# Side-chain swaps in a minibinder against a Thiomicrorhabdus chilensis protein

The starting design was a 69-residue minibinder that laid its first strand alongside a strand of the target, a precorrin-2 dehydrogenase/sirohydrochlorin ferrochelatase family protein from Thiomicrorhabdus chilensis.

Target sequence, possibly a single domain: MEHLPILVNLKGKHCLVVGGGEEAANKADLLIRAGAILTVIAPHMSEAMRKHLSAGHIVWDIEQFSAEAMSHVPRPCFVVSVAENASINRAVARYCQQHHILVSLLGEREQSNFLFFNED

Starting binder sequence: SLVDPNGNVVVLLLVIAKDGKEYPVFVEFNVYGPDEDIKFDESFDVFDDETKAEIKEFMKKVKKELKNQ

Folding the sequences together gives this model.
Amino acid sequence: MEHLPILVNLKGKHCLVVGGGEEAANKADLLIRAGAILTVIAPHMSEAMRKHLSAGHIVWDIEQFSAEAMSHVPRPCFVVSVAENASINRAVARYCQQHHILVSLLGEREQSNFLFFNED
Amino acid sequence: SLVDPNGNVVVLLLVIAKDGKEYPVFVEFNVYGPDEDIKFDESFDVFDDETKAEIKEFMKKVKKELKNQ
């Protein structure tokens, strides 16, 4: 077997979503249903993401992602970035690599997904 | 839980280590449902058919273990 599947228990663990759009809301739904304690960093939220907020399932950090923003967030065990531009996704990837945090990066196109650790 | 009449839908994070990289994939299933209903998010699409089959077999075993608890 050339790969090793590992099951990660997110129940009660802090997770982070970067981005507030519809795709980010879909990923937030998965994290919430996995039992994660979820923070969302985004300057704006779609209606779908605001439903998660109104239901009390997320903490909203109203700002654009930066390494500085992470000083306000409990250390996540898993990060999903669904940023509107590639420079934000790259900043998230760099931060997560530097701090040894598992990350999933999603592109701006609805039909494309990227699952990387940083390319280094 | 609101959508499943049995209330046994589980969402988990699966991490696949392949070629020195780690690929997080969400998986969703009803613990008491058929194996055909195990669903993966779009992150699963990067794998070839052989790898997908192996991951599906792993998840069938995981589901069986959860069903027995």

Binder Leu13, Val15 and Ala17 made backbone hydrogen bonds with target Val8, Ile6 and Leu4, respectively. The binder's second strand covered a hydrophobic patch around target Leu30, Leu31 and Phe78, and acidic binder residues paired with target Lys27 and Arg33. All structures and binding effects described here were computed, and confirming them would take experiments.

## Tyr23→Phe and Ser43→Gly

Binder Tyr23 grazed target Leu115, while Ser43, in the first helix, had no lasting contact. The predicted effect of these swaps on binding, judged against the starting design, was neutral, and they were not kept. Phe23 rested on target Phe114, Gly43 brushed Leu106 and binder Phe58 reached Leu7, apparently for little net gain.

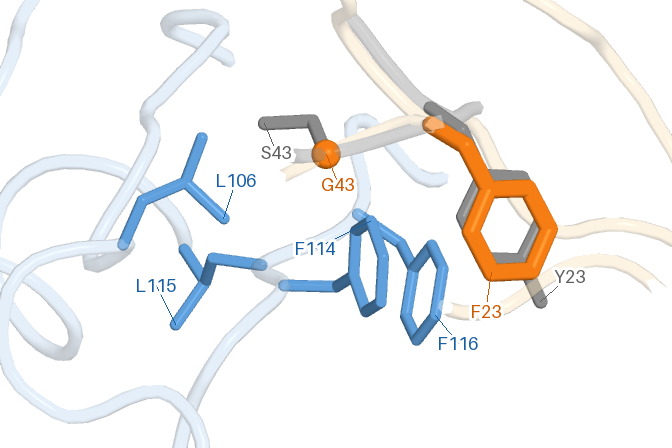
Tyr23→Phe and Ser43→Gly near target Leu106, Phe114 and Leu115, with old side chains gray, new ones orange and target residues blue. Here and below, any dashes link polar atoms that lie close in one sampled model; the text follows the consensus of the predictions, so the two can differ.

## Lys18→His and Glu42→Trp

Binder Lys18, in a loop, lay against target His3, and Glu42, in the first helix, formed a salt bridge with target Lys27. For predicted binding, the pair was very harmful. The variant could not be placed reliably; exchanging a charge pair for a bulky ring may have contributed.

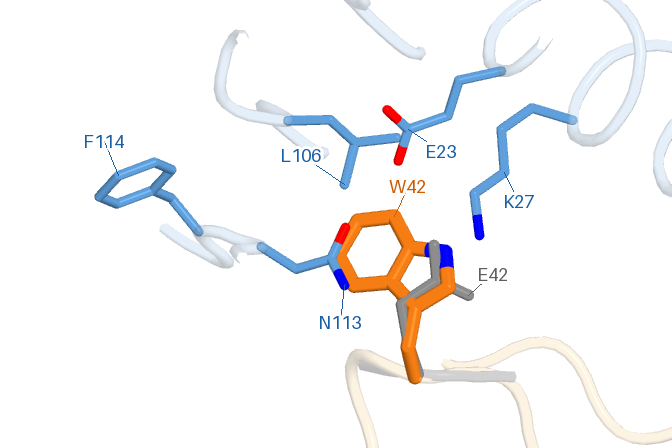
Glu42→Trp, superimposed on the earlier pose, near target Glu23 and Lys27.

## Phe26→Trp and Glu54→Trp

Phe26, on the binder's second strand, touched target Leu30, Leu31 and Phe78, while Glu54, on its second helix, hydrogen-bonded to target His3. For this variant, computed affinity declined steeply, and no dependable binding mode emerged. Tryptophan may have overfilled the hydrophobic patch, though losing the polar contact could also have mattered.

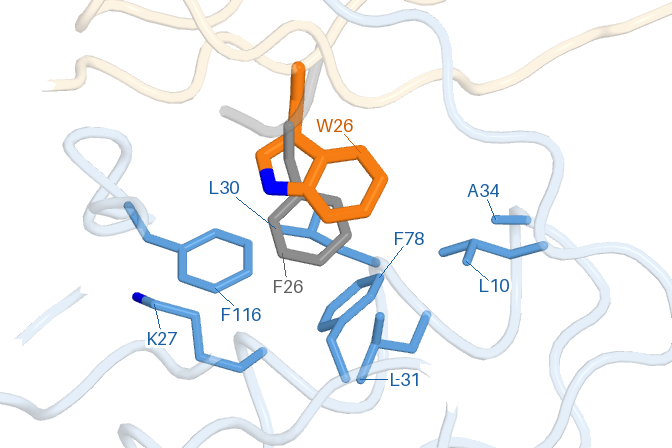
Phe26→Trp among target Leu30, Leu31 and Phe78.

## Leu13→Lys and Phe58→Tyr

Binder Leu13 nestled among target Val8, Leu10 and Phe78, and Phe58, on the second helix, covered target Pro5. The swaps severely compromised predicted affinity and left the binder's position uncertain. A plausible cause was the cost of burying a charged lysine among nonpolar residues.

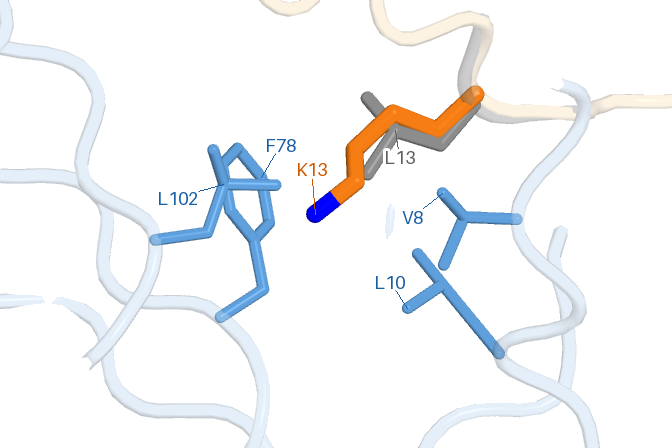
Leu13→Lys, overlaid on the earlier pose, beside target Val8, Leu10 and Phe78.

## Leu13→Ile and Phe58→Tyr

Here the same swap over target Pro5 accompanied an isoleucine in place of binder Leu13. The pair was evaluated for its effect on binding, and the prediction was unfavorable. Both new residues retained their predecessors' contacts and binder Phe26 gained target Val80, but binder Val15 and Ile16 lost touch with target Val8 and Pro5, respectively. Since this variant and the preceding one shared Tyr58, isoleucine appeared less damaging than lysine at position 13, probably because it is hydrophobic.

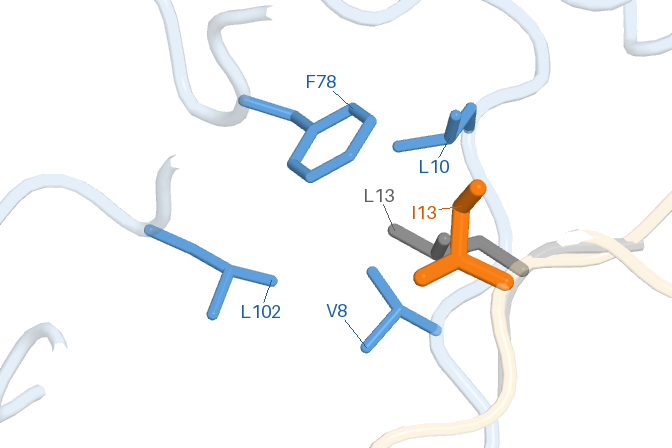
Leu13→Ile beside target Val8, Leu10 and Phe78.

## Val11→Tyr and Glu22→Trp

Val11, on the binder's first strand, leaned on target Leu30 and Arg33, while Glu22, on the second, skimmed target Leu102 and Phe117. Against the running best, the modelled effect on binding was a large reduction. No trustworthy complex resulted, perhaps because the larger rings crowded the interface.

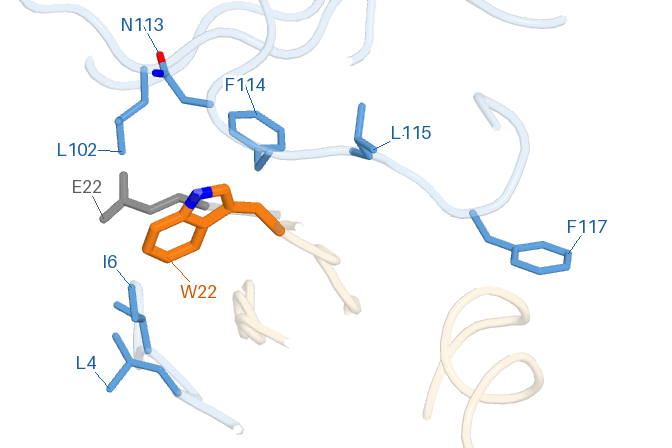
Glu22→Trp near target Leu102, Leu115 and Phe117.

## Leu13→Gln and Val15→Ala

Binder Leu13 and Val15 both paired with the target strand and set their side chains against its Val8. For computed binding, these swaps were highly detrimental, and the contacts could not be resolved. A polar residue next to a smaller one probably weakened the hydrophobic cover over the paired strands.

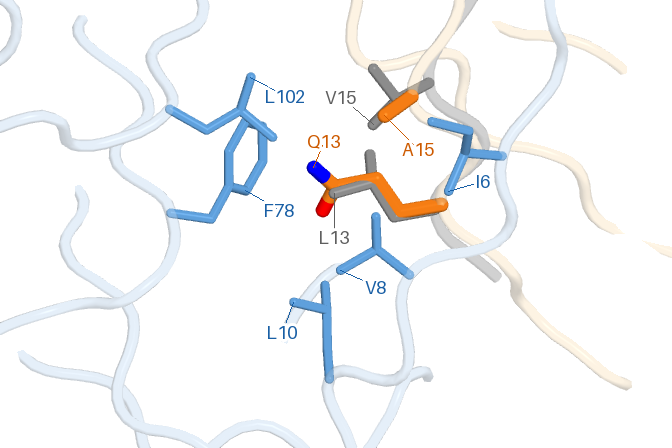
Leu13→Gln and Val15→Ala, placed on the earlier pose, near target Ile6, Val8 and Phe78.

## Ala17→Glu and Glu22→Asp

Binder Ala17 shared a backbone hydrogen bond with target Leu4, and Glu22 lay at the fringe of target Leu102 and Phe117. Predicted affinity held about steady, and the running best was unchanged. Glu17 lost the backbone bond and only grazed target His3, Asp22 sat near the like-charged target Glu119, and binder Phe58 gained target Leu7. This edge of the interface may have been forgiving, or the added packing may have offset the losses.

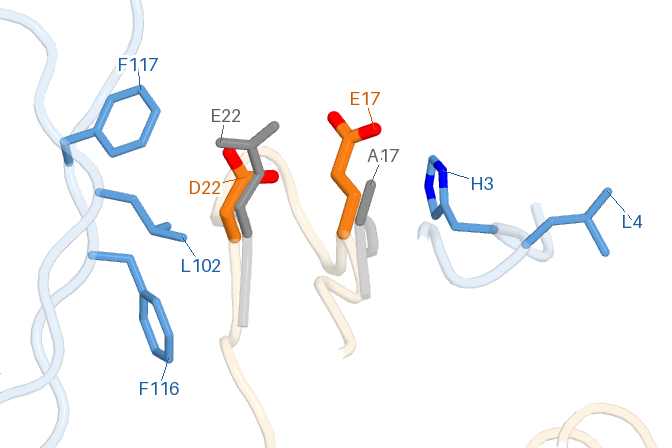
Ala17→Glu and Glu22→Asp near target His3, Leu4, Leu102 and Phe117.

## Leu12→Phe and Glu28→Lys

Leu12, on the binder's first strand, touched target Leu7, and Glu28, on the second, formed a salt bridge with target Arg33. The swaps sharply lowered expected affinity, leaving no credible placement. Lysine facing arginine would turn attraction into repulsion, although the larger Phe12 could have shared the blame.

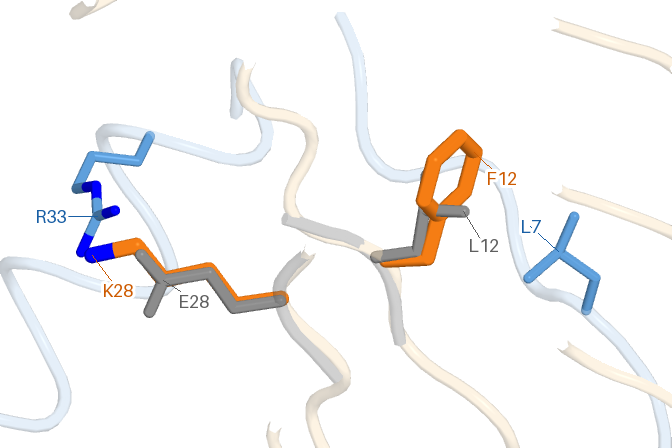
Leu12→Phe and Glu28→Lys, superimposed on the earlier pose, with target Leu7 and Arg33.

## Leu12→Phe and Val15→Phe

Binder Leu12 and Val15 met target Leu7 and Val8, respectively, on opposite faces of the paired strands. When these swaps were assessed for binding, the computed verdict was strongly unfavorable. The binding mode was uncertain, but both swaps preserved hydrophobicity, which suggested a problem of size or shape.

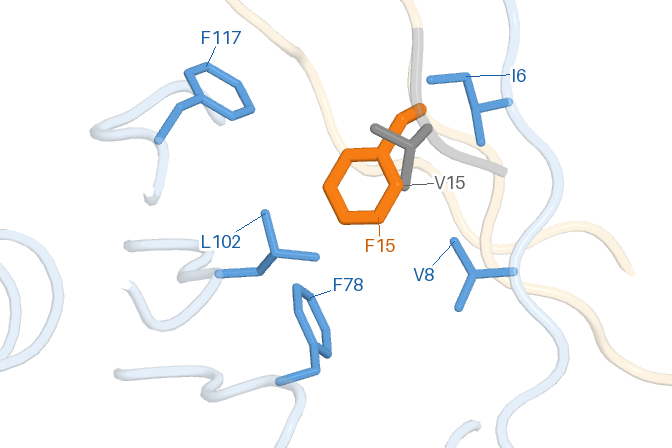
Val15→Phe near target Ile6, Val8 and Leu102.

## Leu14→Ala and Glu28→Asp

Leu14, midway along the binder's first strand, rested on target Pro5, while Glu28 paired with target Arg33. Relative to the running best, the predicted effect was a major loss of binding, with no reliable geometry. Both side chains became shorter, so alanine may have left a cavity and aspartate may have fallen short of the arginine.

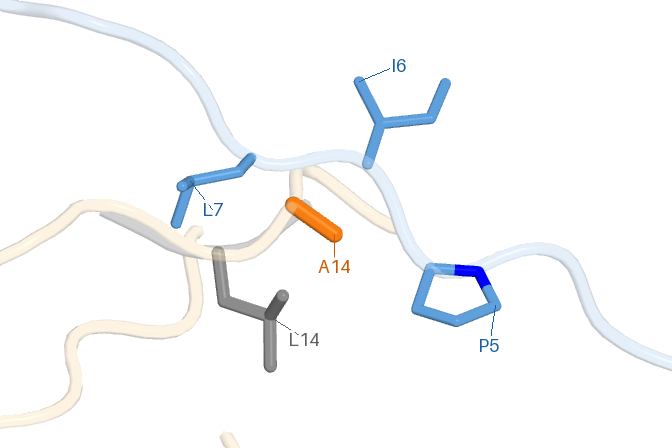
Leu14→Ala, overlaid on the earlier pose, beside target Pro5, Ile6 and Leu7.

## Leu14→Asp and Ile55→Arg

Binder Leu14 contacted target Pro5, whereas Ile55, on the second helix, had no consistent target partner. For modelled binding, this combination was very damaging. The complex was poorly defined; replacing two hydrophobic residues with charged ones could have disturbed the interface or the binder's own core.

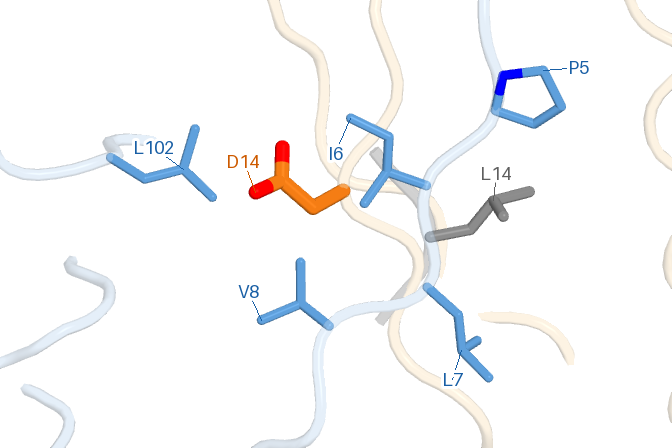
Leu14→Asp, placed on the earlier pose, near target Pro5 and Leu7.

## Leu14→Val and Phe26→Ala

These swaps shortened binder Leu14, over target Pro5, and binder Phe26, over target Leu30, Leu31 and Phe78. The variant's predicted affinity fell sharply, and its orientation was unresolved. Removing the ring may have uncovered the hydrophobic patch, though the valine's contribution could not be separated.

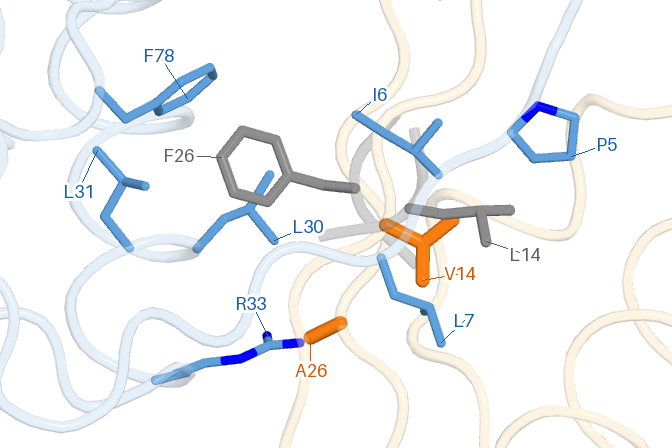
Leu14→Val and Phe26→Ala with target Pro5, Leu30, Leu31 and Phe78.

## Val15→Trp and Thr51→Leu

Binder Val15 bonded to the backbone of target Ile6 and touched Val8, while Thr51, on the second helix, met target His3. The swaps compromised computed affinity, and no dependable arrangement was found. Tryptophan may have been too large for the strand site, but the contacts did not explain why the loss was milder than in the Phe15 variant.

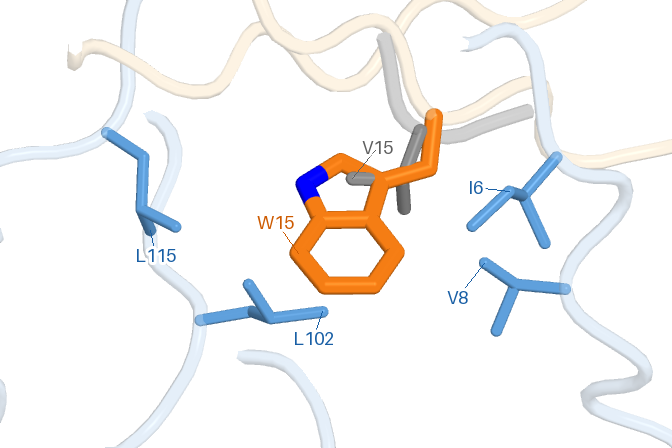
Val15→Trp near target Ile6, Val8, Leu102 and Leu115.

## Leu13→Gln and Glu42→Phe

Binder Leu13 filled the site formed by target Val8, Leu10 and Phe78, and Glu42 countered the charge of target Lys27. Evaluated for binding, the pair drew a strongly unfavorable prediction. No contacts could be assigned with confidence. As in the earlier Gln13 variant, a polar group probably suited that site poorly, and phenylalanine could not have sustained the salt bridge.

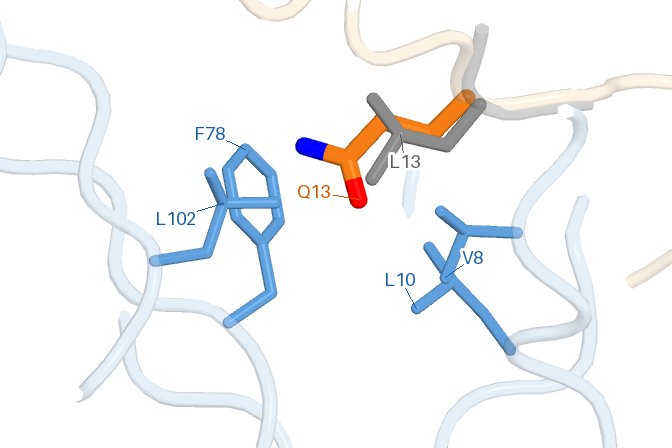
Leu13→Gln, superimposed on the earlier pose, among target Val8, Leu10 and Phe78.

## Leu2→Asn and Asp19→Ser

Binder Leu2 and Asp19 both lay in loops without persistent target contacts. Judged against the running best, still the starting design, the predicted effect on binding was a large improvement, and both swaps were carried forward.

Asn2 hydrogen-bonded to the backbone of target Arg33 and rested against Ala34, while Ser19 still had no stable partner. The binder also shifted: Val10 settled on target Leu30, Arg33 and Ala34, Val11 gave up Leu30 and Arg33, and Leu12 left target Leu7. An asparagine amide can satisfy exposed backbone groups at the end of a helix and may have anchored the new position, but neither swap was tried alone.

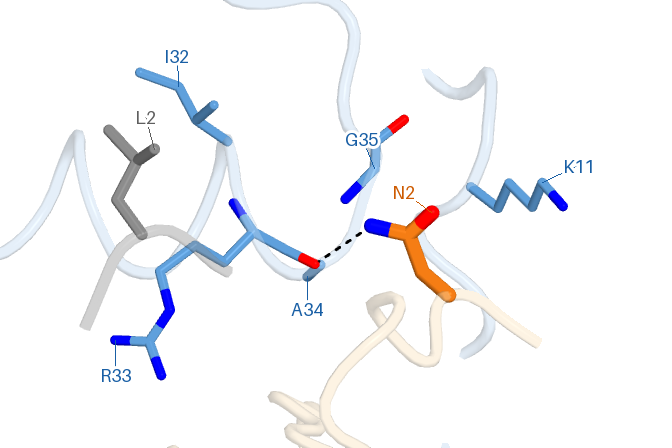
Leu2→Asn near target Arg33, Ala34 and Gly35, with the old binder overlaid on the new pose.

## Lys21→Ala and Val62→Ala

In the new running best, Lys21, on the binder's second strand, brushed target Leu115, and Val62, on its second helix, lay against target Leu7. For predicted binding, the swaps were beneficial, and both were kept. Ala21 met target Asp120, while Ala62 retained only a glancing contact with Leu7. Binder Asn2, Leu13 and Phe58 gained target Gly35, Leu7 and Ile6, respectively. The smaller side chains may together have let the binder settle closer.

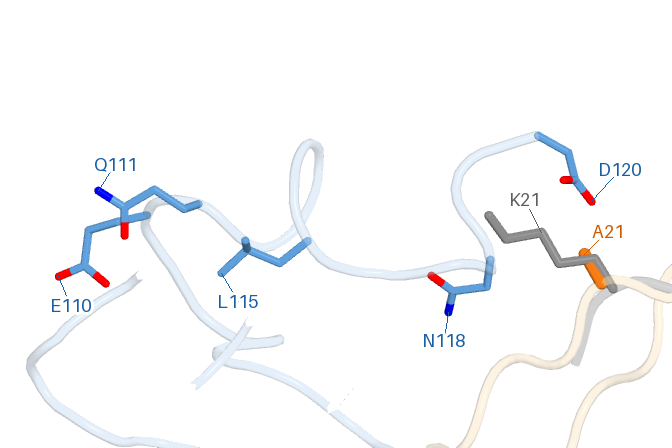
Lys21→Ala near target Leu115, Asn118 and Asp120.

## The final design and what the target favored

The best design overall carried Leu2→Asn, Asp19→Ser, Lys21→Ala and Val62→Ala. Its interface was modelled with confidence, and its predicted binding was far better than that of the starting design.

Final binder sequence: SNVDPNGNVVVLLLVIAKSGAEYPVFVEFNVYGPDEDIKFDESFDVFDDETKAEIKEFMKKAKKELKNQ

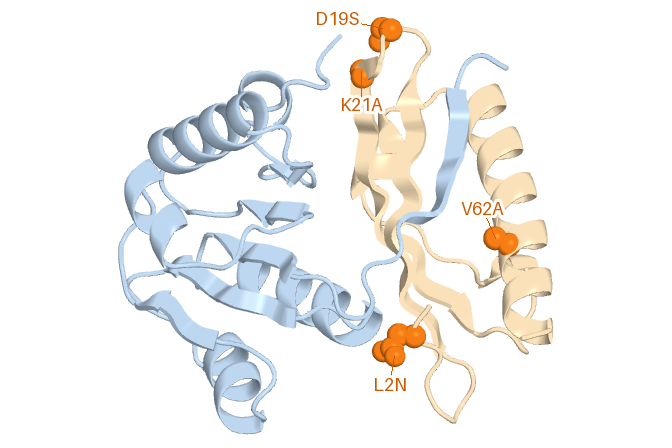
The final complex, with the target pale blue, the binder pale orange and side chains that differ from the start as orange spheres.

The predictions favored a hydrophobic strand paired with target Val8, Ile6 and Leu4. In the final design those backbone bonds came from binder Leu12, Leu14 and Ile16, each one position earlier than at the start, so the preferences are best described by target site. The site formed by Val8, Leu10 and Phe78 held leucine in both arrangements, and the neighboring site at Ile6 and Val8 held valine or leucine. Binder Phe26 supplied a ring for target Leu30, Leu31, Phe78 and Val80, and Phe58 supplied another for Pro5, Ile6 and Leu7.

Around this core, the favored design kept binder Glu28 opposite target Arg33, and Asp41 and Glu42 opposite target Lys27. It also placed the polar Asn2 and compact Val10 at the end of the target helix, with small residues at binder positions 21 and 62. Because all swaps came in pairs, individual preferences remained inferences. With that caveat, the predictions argued against polar, charged or bulky aromatic residues in the middle of the pairing strand, against trimming its hydrophobic side chains or resizing Phe26, and against giving up the salt bridges to target Lys27 and Arg33.